A helical minibinder against an HU family DNA-binding protein

An aspartate sits one helical turn from a leucine and an isoleucine, placing a negative charge beside a nonpolar patch. This site belongs to an HU family DNA-binding protein from Paracoccaceae, the target of an 87-residue minibinder. All structures and binding effects described here are computed, and none is measured.

Target sequence: MTDNDDINDVPADETATEAEETAMLRKREIVAHVSQDTGQSKADVRLILDSALGYMRQGLLDGNELHYPTLGKIRIKHPNREGAKPMYRLIPAKDARIAAMQESDDD

Starting binder sequence: SNNSKKIKAIMVAIFAILEALQLIIEIRRLLKRGGGSSKEIRKLKRIARQFLNRAINRLEENAPDDPLAQNLIAVARRTRKNLDKIS

In silico complex, binder last:
Amino acid sequence: MTDNDDINDVPADETATEAEETAMLRKREIVAHVSQDTGQSKADVRLILDSALGYMRQGLLDGNELHYPTLGKIRIKHPNREGAKPMYRLIPAKDARIAAMQESDDD
Amino acid sequence: SNNSKKIKAIMVAIFAILEALQLIIEIRRLLKRGGGSSKEIRKLKRIARQFLNRAINRLEENAPDDPLAQNLIAVARRTRKNLDKIS
Repeated sequence: MTDNDDINDVPADETATEAEETAMLRKREIVAHVSQDTGQSKADVRLILDSALGYMRQGLLDGNELHYPTLGKIRIKHPNREGAKPMYRLIPAKDARIAAMQESDDD
Repeated sequence: SNNSKKIKAIMVAIFAILEALQLIIEIRRLLKRGGGSSKEIRKLKRIARQFLNRAINRLEENAPDDPLAQNLIAVARRTRKNLDKIS
């Protein structure tokens, strides 16, 4: 096997600390945080989250845009290019969770 | 149809439980910071309980034999019990 002793793979791991600082928020961590914040078991949190997110996913696939105040809006963009897949753009809510509860109280 | 009513009740219940969980998070934050009055916390608990009761009642009325609905009722009842324990 002839190895390229020349470095084709410039040390890619060297850049991991700079470009890859963005962590991936995974289901297990999401469930654990919600469980901690609510005091509910992880199993109960998982059931509720899976059920709600599954409905939201199907709604998006059916062509519905999404508005969920504590998350924001998900818009669907249909590019004019042939064969282009729909694009989804999240417009995050401002930190209105507390404000929304305060507004509900005033009403 | 009966299936349409069942599916709707399940969806309503799921999101009602989520609303209650969001309120529980806020209640726990207020208690941790010491910023909420007792009156404000009691009001938030009342609202969260109303969401949970609505979820339970809707599911018992429209989907009592559905396995997912039964699991959601159990979740809502556990959540209500835990809510009542918060200071």

The binder's first helix lays M11, I14, F15, I17 and L18 against target residues I48, S51, A52, Y55, M56 and Y68, and continues past the target's Q36 to T38. Its third helix meets the target's Q40, L47, I48 and the aspartate, D44. Each design mutates the template, the best binder so far, and is compared with it.

K43E, in the binder's second helix, leaves predicted binding unchanged. Neither lysine nor glutamate holds a steady contact with the target, which probably explains why reversing the charge has no evident effect. The template keeps K43.

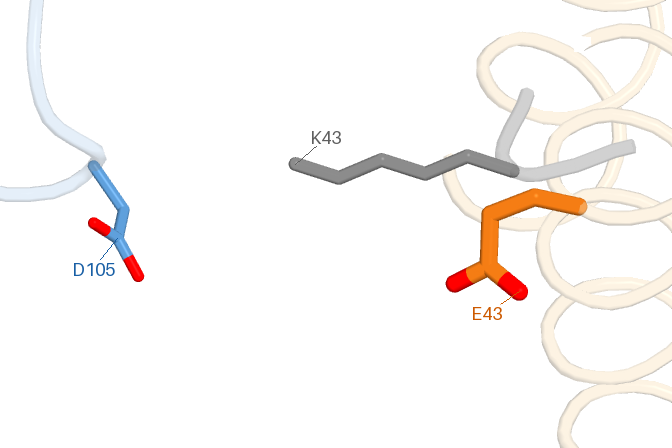
K43E is shown with target D105, with the old side chain gray, the new one orange and the target blue. The close-ups each come from a single predicted structure, whose polar contacts are dashed; a bond that most other predictions lack is treated as absent in the text.

With V75I, in the third helix, predicted binding is about the same. Valine rests against target D44 and I48, and the larger isoleucine also reaches L47. Binder L72 loses its own contact with L47, however, and binder L23 and F51 meet target I98 and A100. The contacts seem to be redistributed without net benefit, and valine stays.

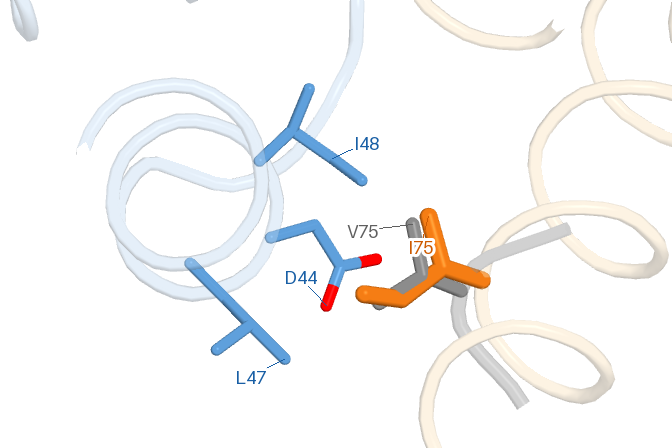
V75I is shown with target D44, L47 and I48.

R29T, in the first helix, makes no appreciable difference to predicted binding. The arginine lies near the like charge of target R97, while threonine has no lasting partner. Any repulsion is apparently mild, perhaps because long side chains can turn toward water. The mutation is not kept.

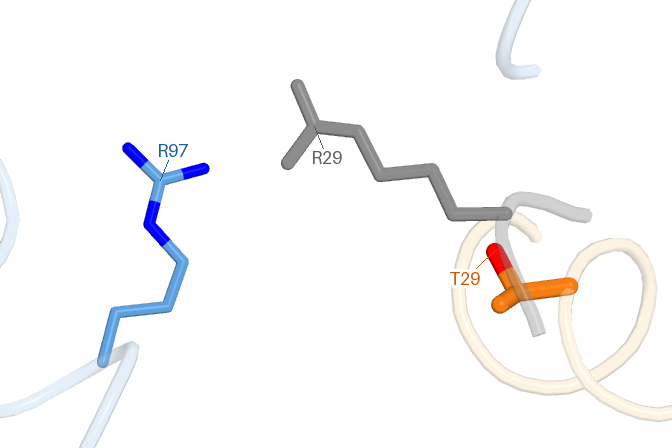
R29T is shown with target R97.

Predicted binding is unchanged by E40Q in the second helix. Neither the acid nor its neutral amide engages the target consistently, and the template stays as it is.

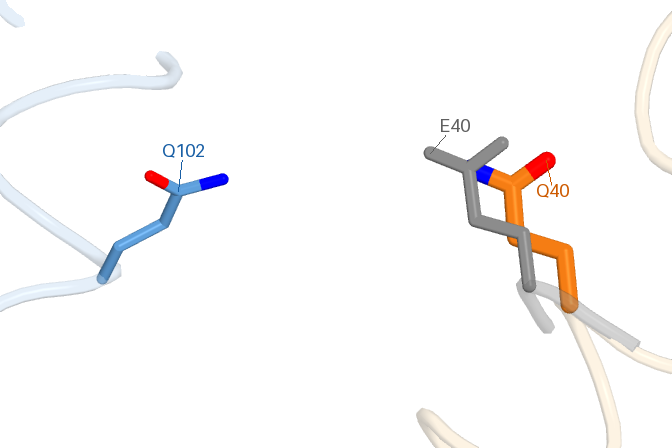
Binder mutation E40Q is shown with target Q102.

The T79I design, altered in the third helix, is predicted to bind better. Threonine both touches target Q40 and hydrogen-bonds to it. Isoleucine keeps only the packing, and binder L21 loses its contact with Q40. A glutamine has nonpolar carbons beneath its amide, and covering them may be worth more than a hydrogen bond that competes with water. This design becomes the template.

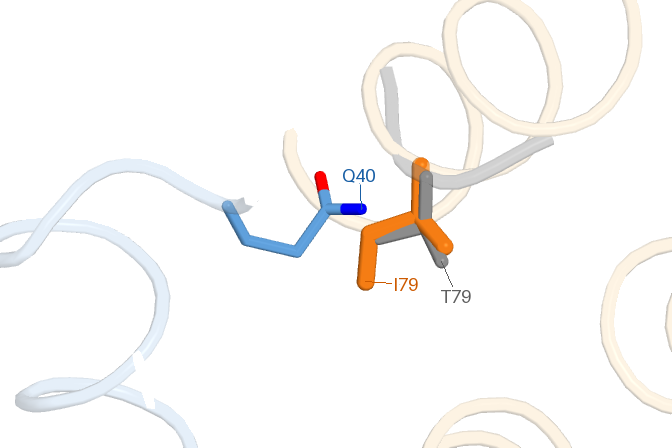
T79I is shown with target Q40.

I25A, in the first helix, neither improves nor reduces predicted binding. Isoleucine spans target D37 and T38, whereas alanine reaches only D37. Elsewhere, binder Q22 gains a hydrogen bond to target Y68, and binder L44 meets target M101. Either the lost contact is minor or these gains offset it. The template retains I25.

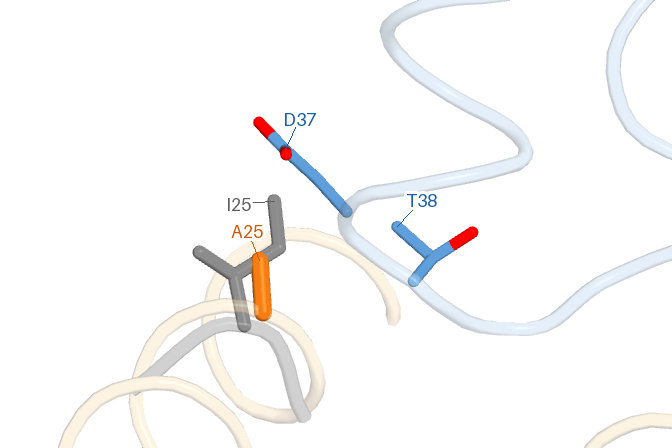
I25A is shown with target D37 and T38.

For F51Q, in the second helix, predicted binding is unchanged. The template's phenylalanine has no stable contact with the target, nor does the glutamine, so the ring appears to add little to recognition. The mutation is set aside.

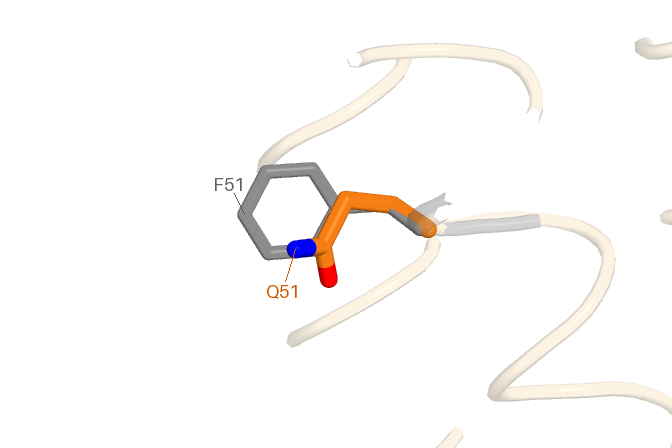
F51Q is shown with the old binder laid onto the new pose and no target residue near enough to draw.

R78S, in the third helix, greatly reduces predicted binding. Arginine forms a salt bridge with target D44, and serine replaces it with a hydrogen bond to the same residue. A short, neutral hydroxyl seems a poor substitute for a long, positive side chain opposite this carboxylate. The template keeps arginine.

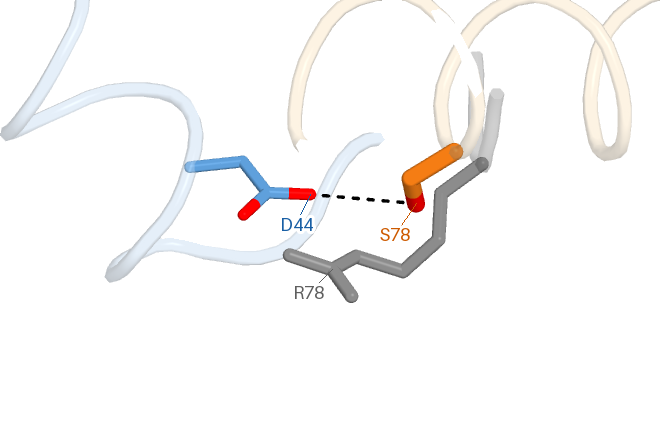
R78S is shown with target D44.

The R78V design is predicted to bind worse. Valine only grazes target Q40 and D44, and it offers the aspartate neither a charge nor a hydrogen bond. Loss of the salt bridge is the likely cost, and the design is dropped.

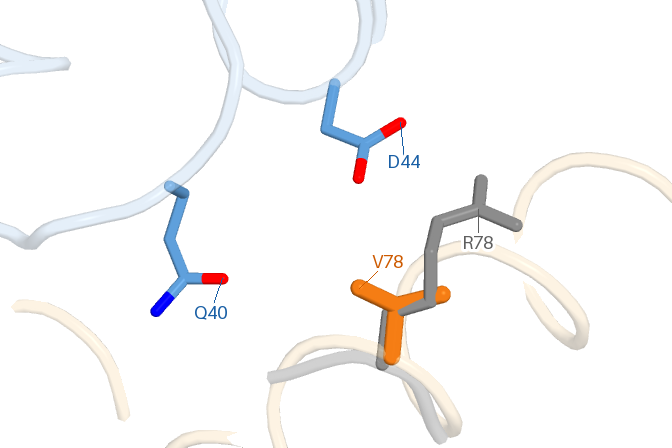
R78V is shown with target Q40 and D44.

With R78Y, predicted binding is sharply reduced. The modelled complex is too uncertain for the tyrosine's contacts to be read. An uncharged ring cannot reproduce the salt bridge to target D44, but whether its bulk also interferes is unknown. It is not carried forward.

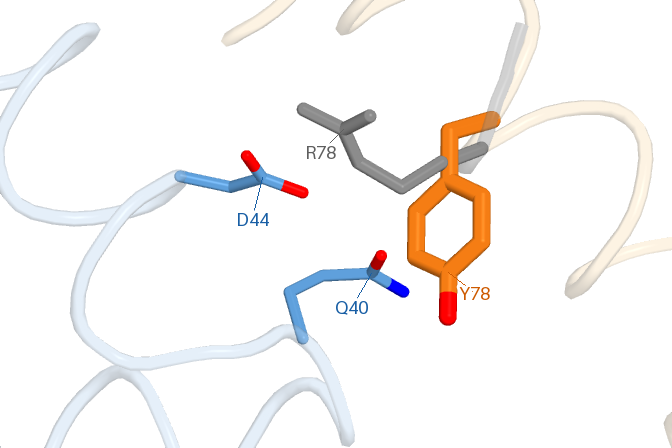
R78Y is shown with target Q40 and D44.

R78K reduces predicted binding. Lysine keeps a salt bridge with target D44 and also lies against it, so positive charge alone appears insufficient. Arginine reaches farther, and its flat guanidinium group can engage both oxygens of a carboxylate, which may be why it outperforms all of these replacements. The contacts do not explain why serine fares worse than valine. R78 remains.

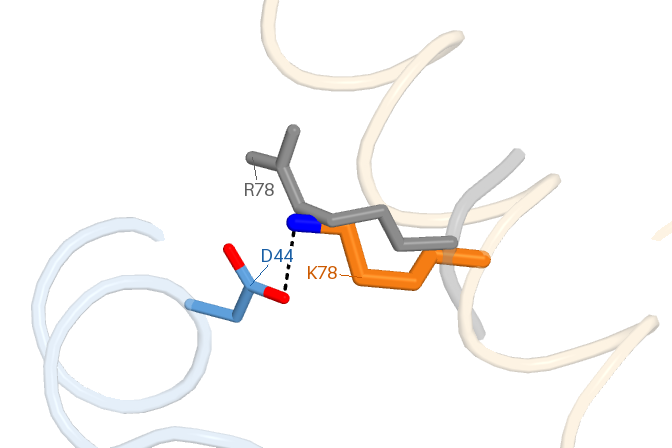
R78K is shown with target D44.

I14S, in the first helix, leaves predicted binding about where it was. Serine preserves isoleucine's contacts with target S51 and A52 and adds a hydrogen bond to S51. Binder I10 and L21 also meet target Y55 and I48, respectively, and binder E19 hydrogen-bonds to target Y68. These additions may make up for the smaller nonpolar surface. The template keeps I14.

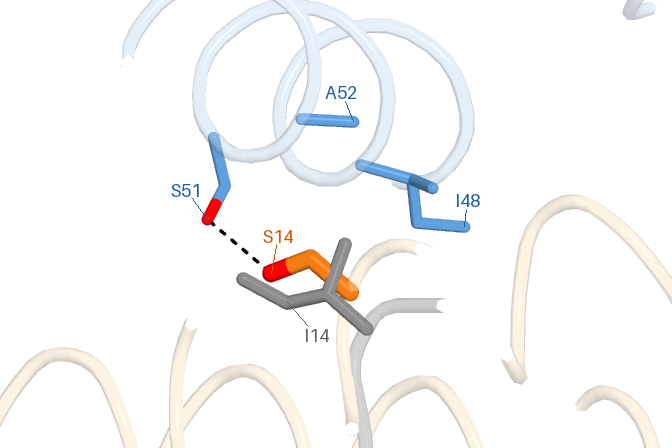
I14S is shown with target I48, S51 and A52.

The E19L design, also altered in the first helix, is predicted to bind worse. Neither side chain contacts the target steadily, and the only other difference is a new hydrogen bond from binder Q22 to target T70. The contacts therefore leave the loss unexplained, and glutamate is retained.

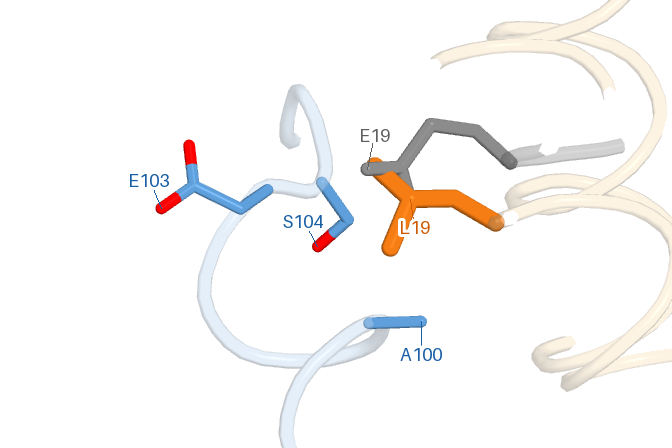
E19L is shown with target A100, E103 and S104.

Predicted binding is unchanged with F51R. Where phenylalanine has no regular partner, arginine just brushes target A100. Together with the glutamine result, this suggests a position largely indifferent to side-chain chemistry. The template is not altered.

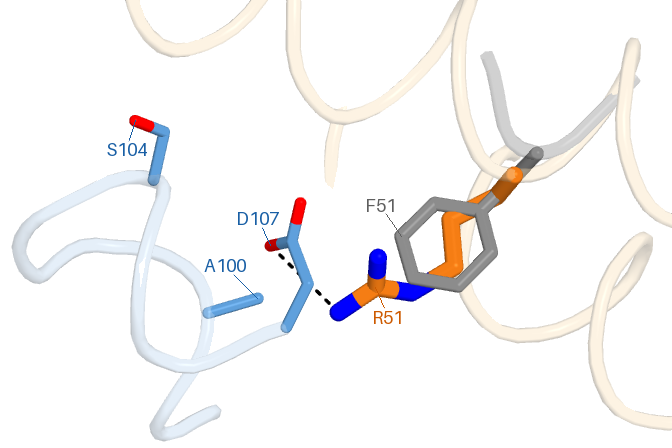
F51R is shown with target A100, S104 and D107.

M11P, in the first helix, improves predicted binding. Methionine and proline both lie against target Y55, so the contacts alone do not account for the gain. Proline's compact, rigid ring often sits well against aromatic rings, and it may do so here. Because proline also tends to disrupt helices, an effect on the backbone is possible too. This design becomes the template.

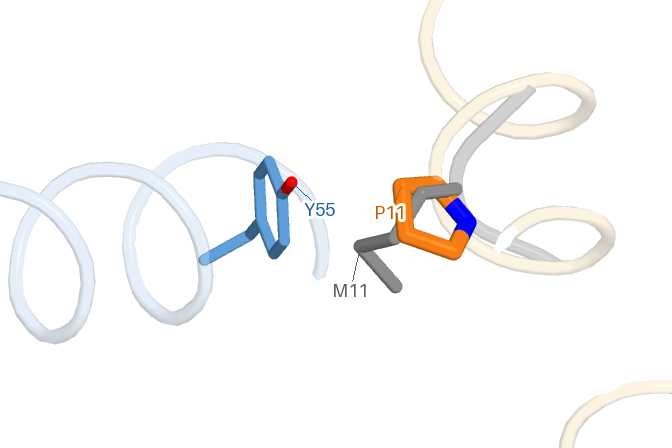
M11P is shown with target Y55.

R33D, in the first helix, has no clear effect on predicted binding. Neither residue makes a persistent contact with the target, so the reversed charge seems to find no partner. The template keeps R33.

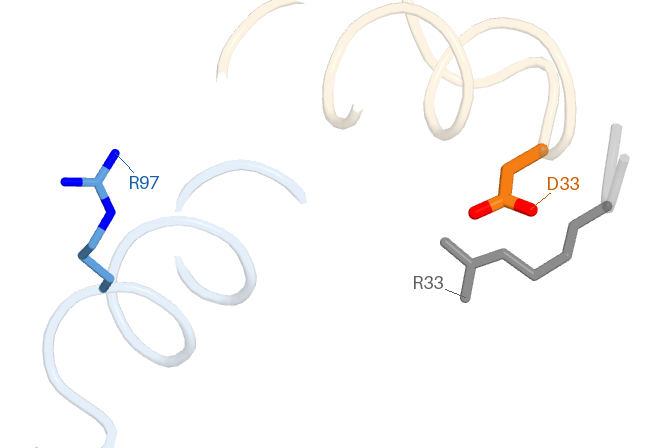
R33D is shown with target R97.

With I47K, in the second helix, predicted binding is unchanged. Isoleucine and lysine both stay off the target, consistent with a position outside the interface. The mutation is not adopted.

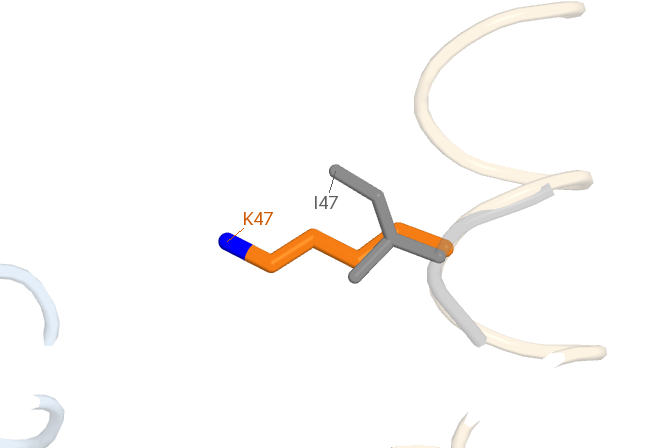
I47K is shown with no target residue near enough to draw.

The best design overall is M11P/T79I, which is predicted to bind better than the starting binder and has a confidently modelled interface.

Final binder sequence: SNNSKKIKAIPVAIFAILEALQLIIEIRRLLKRGGGSSKEIRKLKRIARQFLNRAINRLEENAPDDPLAQNLIAVARRIRKNLDKIS

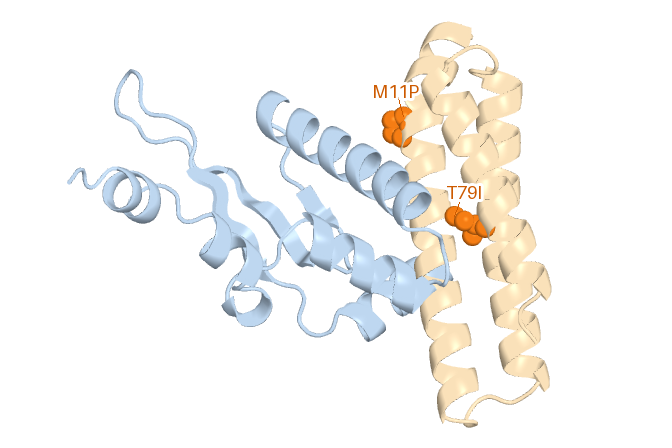
The final complex is shown with the target pale blue, the binder pale orange and the M11P/T79I side chains as orange spheres.

The predictions favor a binder that covers the target's nonpolar surface and meets its polar groups with well-matched partners. In the first helix, proline is preferred to methionine at position 11, against target Y55. Binder F15 lies against target A52, Y55, M56 and Y68, I17 and L18 cover target I48, and L21 and I24 cover target T38. Binder R28 hydrogen-bonds to the backbone of target Q36 and D37, and binder E26 now pairs with target R97. Apart from position 11, these roles rest on the modelled structure and are untested by mutation. Positions 14 and 25 tolerate serine and alanine, respectively.

In the third helix, the predictions favor arginine at position 78 opposite target D44, and isoleucine over threonine at 79 against target Q40, with which binder N82 forms a hydrogen bond. Either valine or isoleucine serves at 75. They disfavor every tested replacement of R78, even lysine, and also leucine in place of E19. Removing the like charge at binder position 29 brings no predicted gain, and neither do the mutations tried at 33, 40, 43, 47 and 51, which make little or no contact with the target.